# Editing an antibody Fv against NADPH-dependent 7-cyano-7-deazaguanine reductase

A tyrosine on one strand of the target sits beside a lysine and meets the antibody's light chain, while a nearby loop faces the heavy chain. The target is NADPH-dependent 7-cyano-7-deazaguanine reductase from Deltaproteobacteria, or possibly one domain of it. All structures and outcomes here come from computational prediction, and none from measurement.

Target sequence: MANDLPEKHGTKLIAEAKLEPIEFKYQDPPSLIYFTCPEGTSLCPRSGFPDFWTAHIWYVPQKYLVELKSLKIYINKFRNESHYHEELAHLILRDLVEVLRPHYLKIVMDYTRRGNIQTDVIVERFEPSYQGPRAPEWKVRYDFR

Starting Fv: VH: QVQLVQSGAEVKKPGESVKVSCKASGYSITTAETHWVRQAPGQGLEWMGWIDAGFGSTQYNEKFKGRVTITADKSTSTAYMELSSLRSEDTAVYYCARYRRSDTYWGQGTTVTVSS VL: DIQMTQSPSSLSASVGDRVTITCKASQNIFRILAWYQQKPGKAPKLLISSASKLQSGVPSRFSGSGSGTDFTLTISSLQPEDFATYFCQQDYGNTSTFGQGTKVEIK

This is the structural model for those sequences.
């Protein structure tokens, strides 16, 4: 497996945002939207072995919803990309914020256990004045099959 | 029925300010963004800004260099657009518009004339 | 900001003609583009949202197509009431912008 994936001279690995927004002009009451993306995979930067994860995504749209087929394709492209656990959560958050500009966004990357370590990476973003709906508090899970 | 009714025509001198009102009926002003658009005589449409009265967010066209202020009064369901430091180039019809999932509603327009 | 360039600026056409108006965005706006019709002294009227979604009460002779940066409004058979000015609008960027308009005239 490749441990480092520079594709061309001067070109670096960049997660391409293929996320597509859909117009959302329904502002009251606010909507809290929750996706579970249970089939996530990406490559470990040090070993090149695959990491497996479930992405949990909550957001409150302002003007745009994410188009579901584009989200599926976007999540699946990570199977060929090398990312540290923490890096990937922030990347997905950044890409969703850039395309959707939501009022609220929370992402939990729930990694399959590795070396008897369970890793959950939790990132949450909202304006300080935000008073709309929020995702439930994330509880670390200990059961694994 | 959803209706937007704007305040009446205004005649102003350069350097003064104008504040145009847009009263919404048939819906709560918090359910949709209110946009402001102007049109100078014989010219195209120019977007000025919007307000989301529910979350209290605004966005403005940079062209106006901080001269435009958009506000809303939830209790009267009325949006306001104030344009300061008026110039003759600001002579235009000013519209408010409300965008909703399947509908767009426009006010009747407010003519603002800026002359010496 | 995202600039919208419409072409042509004006055109002359006869009743029954097929009319095509184009709009080009300076950046990807996906499908977040609207088409408006405006007659003199009147507020604009929304014809098409989301690039291709025909609004209620708008005749089926109007259609929109495109995504990304290139968009087209088509009137399949021009009627007397269709002589007007047409505008595209993007509402994807941090700000919204209109194209400069296309005046459709008799002849």
């Amino acid at each position: 497996m490749a441990n480092d994936l520079p594709e061309k001279h001067g070109t670096k690995l960049i997660a391409e945002a293929k996320l597509e927004p859909i117009e959302f002009k329904y502002q009251d009451p606010p909507s809290l939207i929750y996706f579970t993306c249970p089939e996530g995979t990406s490559l470990c930067p040090r070993s090149g072995f695959p990491d497996f994860w479930t992405a949990h995504i909550w957001y409150v749209p302002q003007k745009y919803l994410v188009e579901l087929k584009s989200l599926k394709i976007y999540i699946n492209k990570f199977r060929n990309e090398s990312h540290y656990h923490e890096e990937l959560a922030h990347l997905i958050l950044r890409d969703l914020v850039e395309v959707l500009r939501p009022h609220y966004l929370k992402i939990v990357m729930d990694y399959t256990r590795r070396g008897n370590i369970q890793t959950d990476v939790i990132v949450e973003r909202f304006e300080p004045s935000y008073q709309g709906p929020r995702a439930p508090e994330w509880k670390v899970r200990y059961d694994f099959r | 029925q959803v209706q937007l009714v704007q305040s009446g025509a205004e005649v102003k001198k350069p350097g003064e300010s104008v504040k145009v009102s847009c009263k919404a009926s048939g819906y709560s002003i918090t359910t949709a963004e209110t946009h402001w658009v102007r049109q100078a005589p014989g010219q195209g449409l120019e977007w000025m800004g919007w307000i989301d009265a529910g979350f209290g967010s605004t966005q403005y066209n940079e062209k106006f260099k901080g001269r435009v202020t958009i506000t809303a009064d939830k209790s009267t369901s009325t949006a306001y657009m104030e344009l300061s430091s008026l110039r003759s180039e600001d002579t235009a019809v000013y519209y408010c518009a409300r965008y909703r999932r399947s509908d767009t509603y426009w006010g009747q327009g407010t003519t603002v004339t800026v002359s010496s | 900001d995202i600039q919208m360039t419409q072409s042509p600026s004006s055109l002359s056409a006869s009743v029954g003609d097929r009319v095509t108006i184009t709009c080009k965005a300076s950046q990807n706006i996906f499908r977040i583009l609207a088409w408006y019709q405006q007659k003199p002294g009147k507020a604009p009227k929304l014809l098409i949202s989301s690039a291709s979604k025909l609004q209620s009460g708008v005749p089926s002779r109007f259609s929109g197509s495109g995504s990304g940066t290139d968009f087209t409004l088509t009137i399949s058979s021009l009627q007397p009431e269709d002589f007007a000015t047409y505008f595209c609008q993007q509402d994807y960027g941090n700000t919204s912008t209109f194209g400069q308009g296309t005046k459709v005239e008799i002849k």

Numbering is sequential along each chain. Each step edits the best design so far, called the incumbent, and is compared with it.

## The heavy-chain loops and the light-chain edge

Step 1 changes heavy-chain glutamate 33 to tryptophan and phenylalanine 55 to threonine. Glu33 forms a salt bridge with target Lys63 and a backbone hydrogen bond to Gln27, while Phe55 rests against target Pro30, His103 and Tyr130. The binder bearing these edits is predicted to engage the target far less tightly than the incumbent does. No reliable complex emerges. Losing either the charge pair or the aromatic packing could account for this.

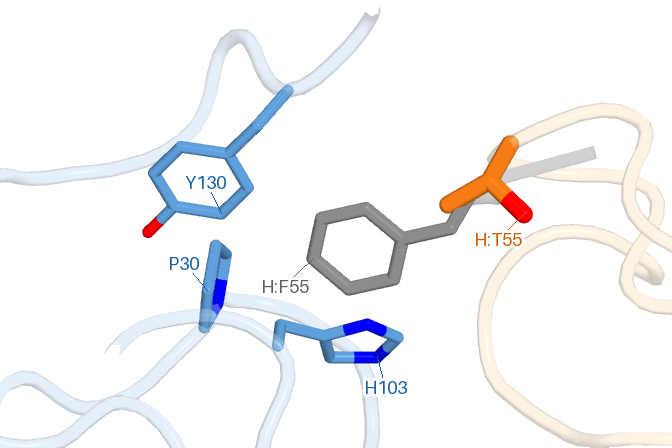
Heavy-chain phenylalanine 55 to threonine, laid onto the earlier pose near target Pro30, His103 and Tyr130, with the old side chain gray, the new one orange and target residues blue. Throughout, dashed lines are the polar contacts of just the one model drawn; the text goes by what most predictions agree on, which may be fewer bonds.

Step 2 changes heavy-chain aspartate 52 to phenylalanine and light-chain serine 50 to glycine. Asp52 grazes target Gln27 and His103, and Ser50 hydrogen-bonds to target Glu23. Next to the incumbent, this variant is predicted to bind far worse. Its placement is uncertain, but glycine lacks the hydroxyl that suits a carboxylate, and the new ring may be awkward to accommodate.

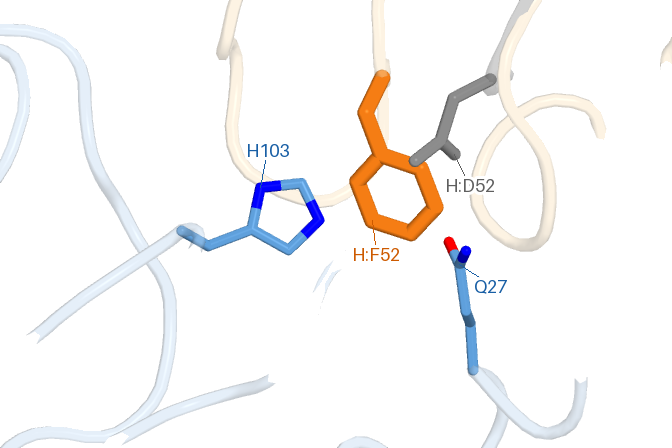
Heavy-chain aspartate 52 to phenylalanine, with target Gln27 and His103.

Step 3 changes heavy-chain aspartate 52 to asparagine and arginine 100 to glycine. Asp52 has only its faint contacts, and Arg100 brushes target Lys25. The pair is likely beneficial for binding relative to the incumbent, and is carried forward. Asn52 hydrogen-bonds to target Gln27, plausibly because an amide can both donate and accept. Gly100 remains marginal, though removing a positive charge near Lys25 may also help.

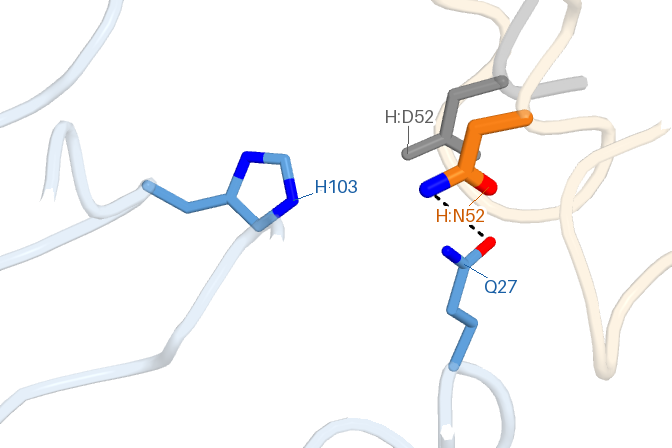
Heavy-chain aspartate 52 to asparagine, with target Gln27 and His103.

Step 4 changes heavy-chain glycine 54 to lysine and arginine 98 to isoleucine. Neither original residue contacts the target consistently. The edited binder is predicted to engage the target more tightly, and becomes the incumbent. Lys54 lies against target Asp28 and Pro30 and forms a salt bridge with Asp28. This is the visible gain, although Ile98, still without steady contact, could act indirectly.

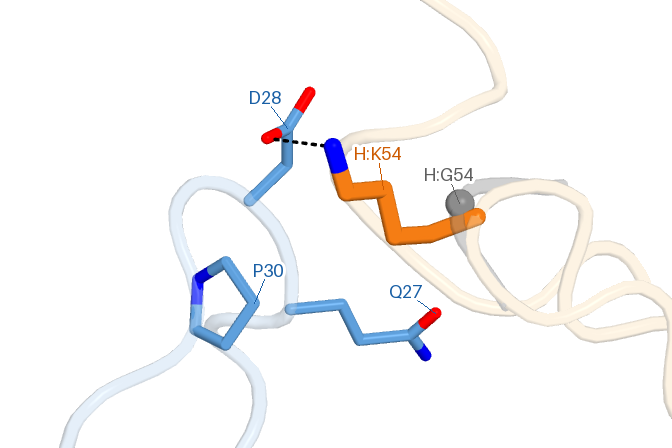
Heavy-chain glycine 54 to lysine, with target Gln27, Asp28 and Pro30.

Step 5 changes heavy-chain threonine 30 to arginine and lysine 54 to glutamine. Both original residues touch target Asp28, Thr30 with a hydrogen bond and Lys54 with its salt bridge. The variant is predicted to bind about as well as the incumbent, which stays. Gln54 only skims the target loop, while Arg30 now pairs with Asp28. Relocating the positive charge may offset the loss.

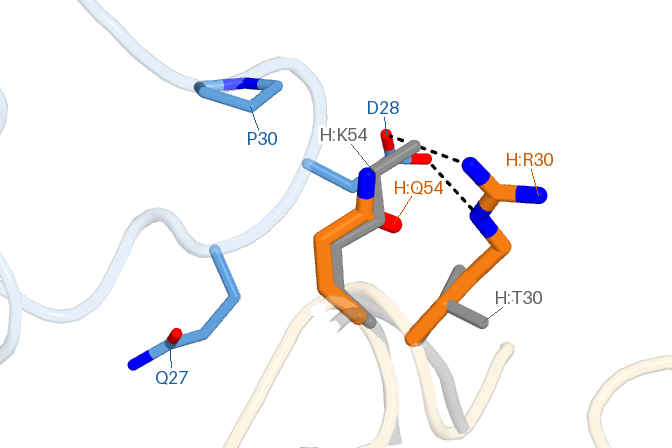
Heavy-chain lysine 54 to glutamine and threonine 30 to arginine, with target Gln27, Asp28 and Pro30.

Step 6 changes heavy-chain phenylalanine 55 to tryptophan, light-chain phenylalanine 30 to leucine and light-chain serine 50 to glycine. On the target, Phe55 covers Pro30, His103 and Tyr130, Phe30 touches Glu20 and Pro21, and Ser50 hydrogen-bonds to Glu23. The combination is likely very detrimental to binding, and is dropped. No dependable pose remains. Reshaping both packing contacts while removing a hydroxyl may disturb too much, but the effects cannot be separated.

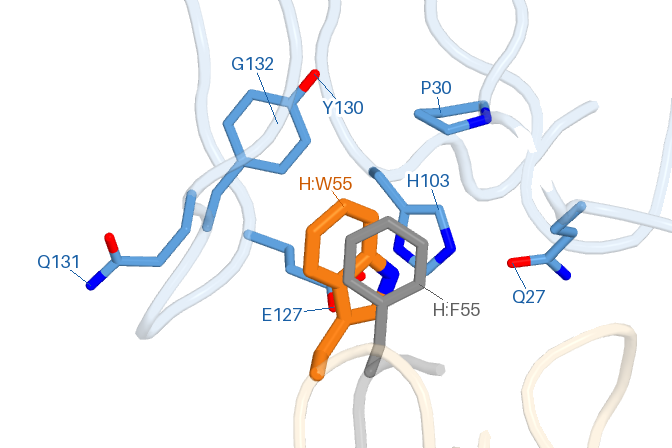
Heavy-chain phenylalanine 55 to tryptophan, with target residues including Pro30, His103 and Tyr130.

Step 7 changes heavy-chain lysine 54 to arginine and glycine 100 to glutamate. Lys54 touches target Asp28 and Pro30, and Gly100 grazes target Lys25. This binder is expected to engage the target about as tightly as the incumbent does, and is not adopted. Arg54 keeps the salt bridge and also reaches Gln27, suggesting that either basic side chain serves. Glu100 finds no steady partner. Target Lys25 gains packing from heavy-chain Tyr99 and a salt bridge from light-chain Asp91, without evident net benefit.

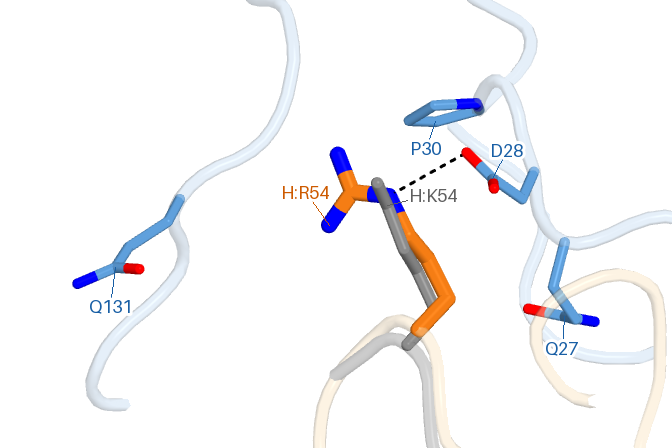
Heavy-chain lysine 54 to arginine, with target Gln27, Asp28, Pro30 and Gln131.

Step 8 changes heavy-chain asparagine 52 to phenylalanine and lysine 54 to threonine. The original residues supply a hydrogen bond to target Gln27 and the salt bridge to Asp28. Next to the incumbent, the variant is predicted to bind worse, and is set aside. Phe52 leans on Gln27 without bonding, and Thr54 scarcely reaches Asp28. Unlike in step 5, no other positive charge takes over, which may contribute.

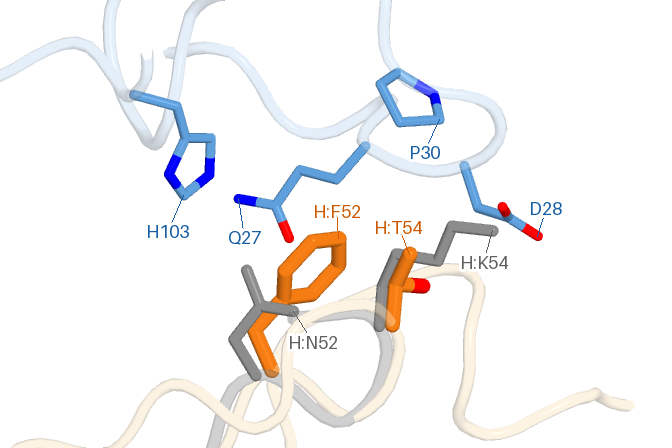
Heavy-chain lysine 54 to threonine and asparagine 52 to phenylalanine, with target Gln27, Asp28, Pro30 and His103.

## The light-chain CDR3 around target Tyr64

Step 9 changes heavy-chain asparagine 52 to serine, light-chain aspartate 91 to tyrosine and light-chain tyrosine 92 to serine. Asn52 bonds to target Gln27. Asp91 pairs with target Lys63 and makes a backbone hydrogen bond to Tyr64, but lies near the like charge of Glu23. Tyr92 presses against target Pro21 and Tyr64, bonds through its backbone to Tyr64 and Arg101, and hydrogen-bonds to the Val99 backbone. These edits are likely very detrimental to binding, and are discarded. The complex cannot be placed reliably, perhaps because a charge pair and a well-connected ring disappear together.

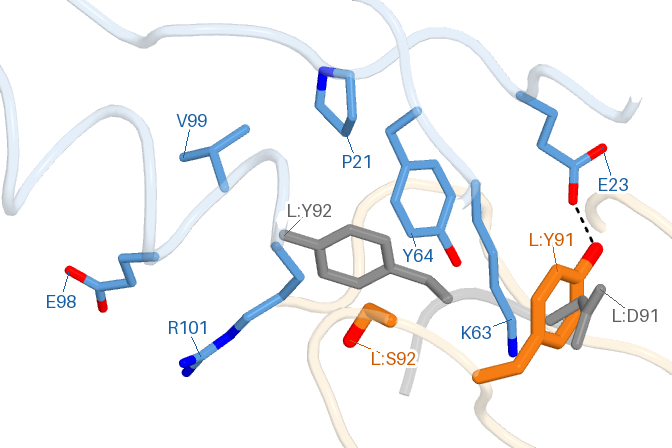
Light-chain tyrosine 92 to serine and aspartate 91 to tyrosine, with target residues including Pro21, Lys63, Tyr64 and Val99.

Step 10 changes heavy-chain tyrosine 99 to glutamate and light-chain glycine 93 to glutamate. Tyr99 brushes target Lys25, and the Gly93 backbone bonds to target Arg101. The edited binder is predicted to engage the target far less tightly than the incumbent, which stands. No credible pose results, despite basic target residues near both new acids. The contacts do not explain this, though the loop may need glycine's backbone freedom.

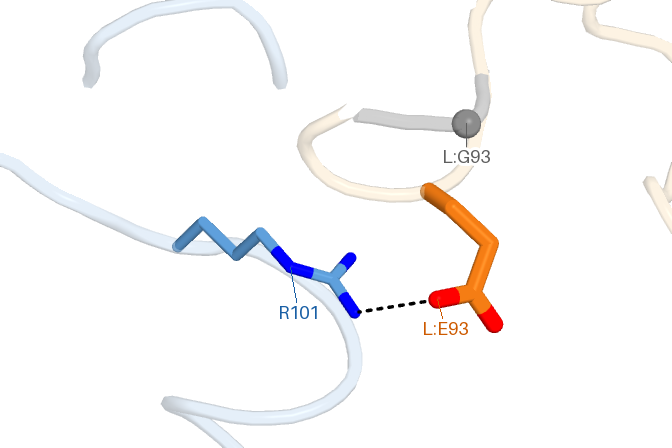
Light-chain glycine 93 to glutamate, with target Arg101.

Step 11 changes light-chain aspartate 91 to tyrosine and tyrosine 92 to phenylalanine. Asp91 holds target Lys63, while Tyr92 spans target Pro21, Tyr64, Val99 and Arg101. Next to the incumbent, this variant is predicted to bind far worse, and is dropped. Tyr91 touches and hydrogen-bonds to Glu23, but the Lys63 salt bridge is gone. Phe92 still meets Tyr64 and Arg101, yet loses Pro21, the bond to Tyr64 and, lacking a hydroxyl, the bond to Val99. Heavy-chain contacts with target Gln27 and Pro30 also lapse, suggesting that the whole Fv shifts.

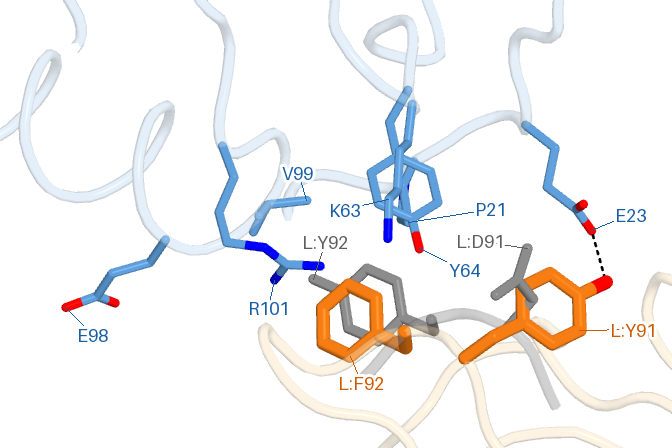
Light-chain tyrosine 92 to phenylalanine and aspartate 91 to tyrosine, with target residues including Glu23, Lys63, Tyr64 and Val99.

Step 12 changes heavy-chain arginine 101 to phenylalanine and light-chain tyrosine 92 to histidine. Heavy-chain Arg101 lies against target Tyr26, and Tyr92 has the contacts just described. The pair is likely very detrimental to binding, and is not kept. Phe101 preserves the Tyr26 contact. His92 retains its packing against Tyr64 and its backbone bonds, but misses Pro21 and Val99, so its shorter reach is the more apparent cause.

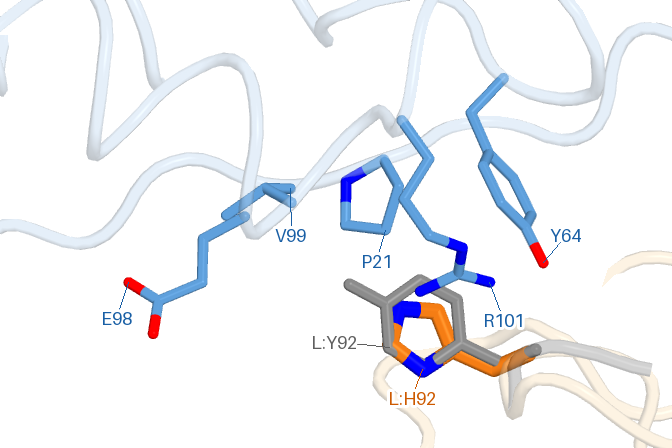
Light-chain tyrosine 92 to histidine, with target Pro21, Tyr64, Glu98, Val99 and Arg101.

Step 13 changes heavy-chain phenylalanine 55 to glutamine, light-chain tyrosine 92 to glycine and light-chain asparagine 94 to tyrosine. Phe55 and Tyr92 sit at target His103 and Tyr64 respectively, and Asn94 grazes target Arg101. This binder is predicted to engage the target far less tightly than the incumbent, which remains. Its pose is unresolved, and the added ring probably cannot replace those removed.

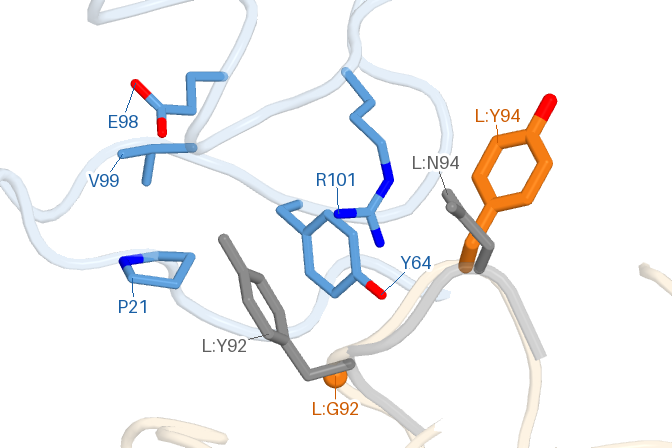
Light-chain tyrosine 92 to glycine and asparagine 94 to tyrosine, laid onto the earlier pose near target Pro21, Tyr64, Val99 and Arg101.

Step 14 changes heavy-chain phenylalanine 55 to valine, heavy-chain tyrosine 99 to lysine and light-chain tyrosine 92 to phenylalanine. Phe55 and Tyr92 occupy their aromatic patches, and Tyr99 skims target Lys25. Next to the incumbent, the variant is predicted to bind far worse, and is discarded. No trustworthy complex forms. Reduced packing at 55, the missing hydroxyl at 92 and a positive charge near Lys25 could each contribute.

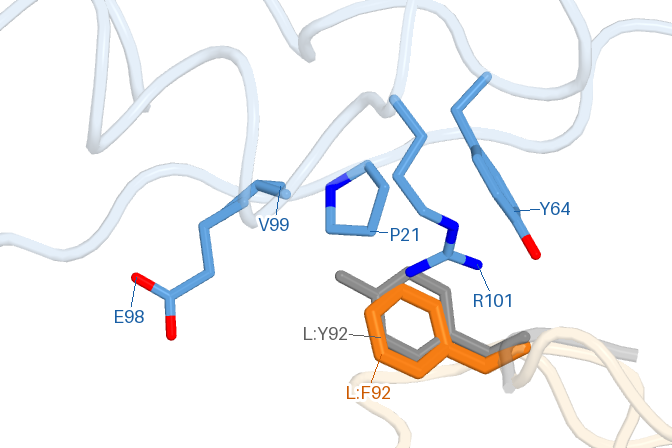
Light-chain tyrosine 92 to phenylalanine, with target Pro21, Tyr64, Glu98, Val99 and Arg101.

## The heavy chain along target Lys25 to Pro30

Step 15 changes heavy-chain threonine 30 to serine, threonine 31 to glutamate and arginine 101 to histidine. Thr30 hydrogen-bonds to target Asp28, Thr31 bonds backbone to backbone with Gln27, and heavy-chain Arg101 touches target Tyr26. The set is likely beneficial for binding, and gives the new incumbent. Ser30 and Glu31 preserve the earlier contacts, while His101 rests against both Lys25 and Tyr26. That broader contact, with less positive charge near Lys25, may help, but no edit is isolated.

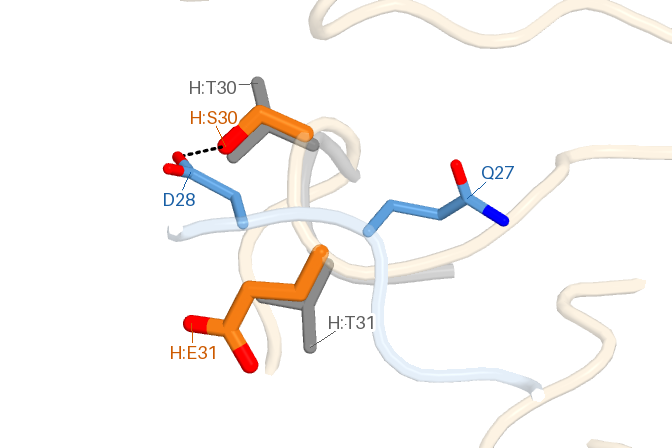
Heavy-chain threonine 31 to glutamate and threonine 30 to serine, with target Gln27 and Asp28.

Step 16 changes heavy-chain asparagine 52 to leucine and phenylalanine 55 to leucine. Asn52 touches and bonds to target Gln27, and Phe55 covers target Pro30, His103, Tyr130 and Gly132. The edited binder is predicted to engage the target far less tightly than the incumbent does, and is dropped. Leu52 only grazes Gln27, and Leu55 keeps just His103. Heavy-chain Glu31 loses its bond to Gln27 and Lys54 leaves Pro30, suggesting that hydrophobicity alone cannot replace the amide and the flat ring.

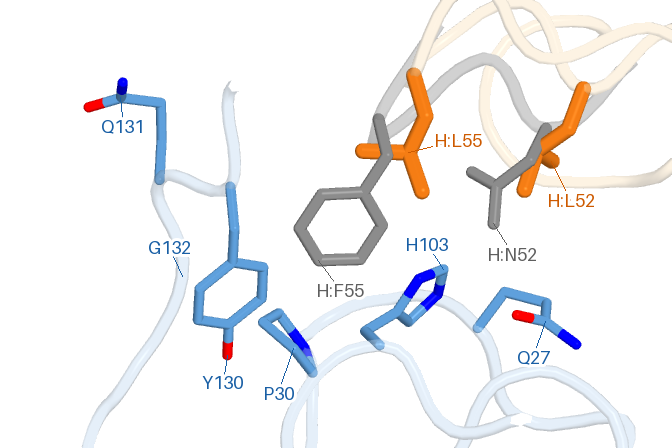
Heavy-chain phenylalanine 55 to leucine and asparagine 52 to leucine, with target residues including Gln27, Pro30, His103 and Tyr130.

## What the target wants from a binder

The best design overall comes from step 15. It carries the heavy-chain edits of steps 3, 4 and 15, has a confidently modelled interface, and is predicted to bind far better than the start.

Final Fv: VH: QVQLVQSGAEVKKPGESVKVSCKASGYSISEAETHWVRQAPGQGLEWMGWINAKFGSTQYNEKFKGRVTITADKSTSTAYMELSSLRSEDTAVYYCAIYGHSDTYWGQGTTVTVSS VL: DIQMTQSPSSLSASVGDRVTITCKASQNIFRILAWYQQKPGKAPKLLISSASKLQSGVPSRFSGSGSGTDFTLTISSLQPEDFATYFCQQDYGNTSTFGQGTKVEIK

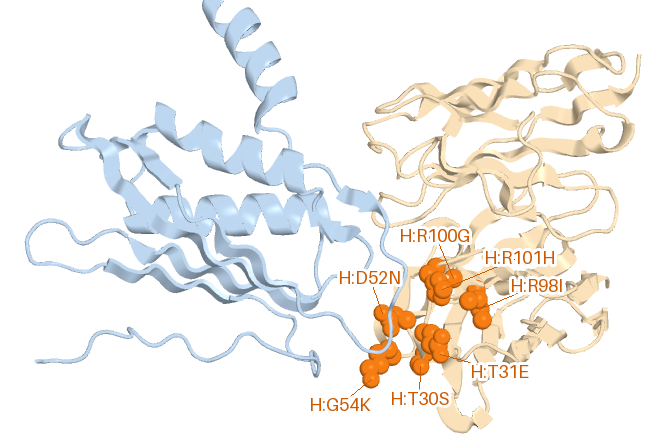
The final complex, with the target pale blue, the binder pale orange and side chains that differ from the start as orange spheres.

The predictions favor keeping heavy-chain Phe55 against target Pro30, His103 and Tyr130, and light-chain Tyr92 against target Tyr64, with its hydroxyl reaching the Val99 backbone. They also favor acids at heavy-chain 33 and light-chain 91 for target Lys63, a hydroxyl at light-chain 50 for Glu23, and glycine at light-chain 93.

Along the target loop, they favor asparagine at heavy-chain 52 for Gln27, a positive charge for Asp28 from heavy-chain 54 or possibly 30, and histidine at heavy-chain 101 beside Lys25 and Tyr26. They disfavor resizing the aromatic residues, trading polar contacts for hydrophobic bulk, and removing a salt bridge without replacing it. Because every step combines edits, each preference for a single position remains an inference.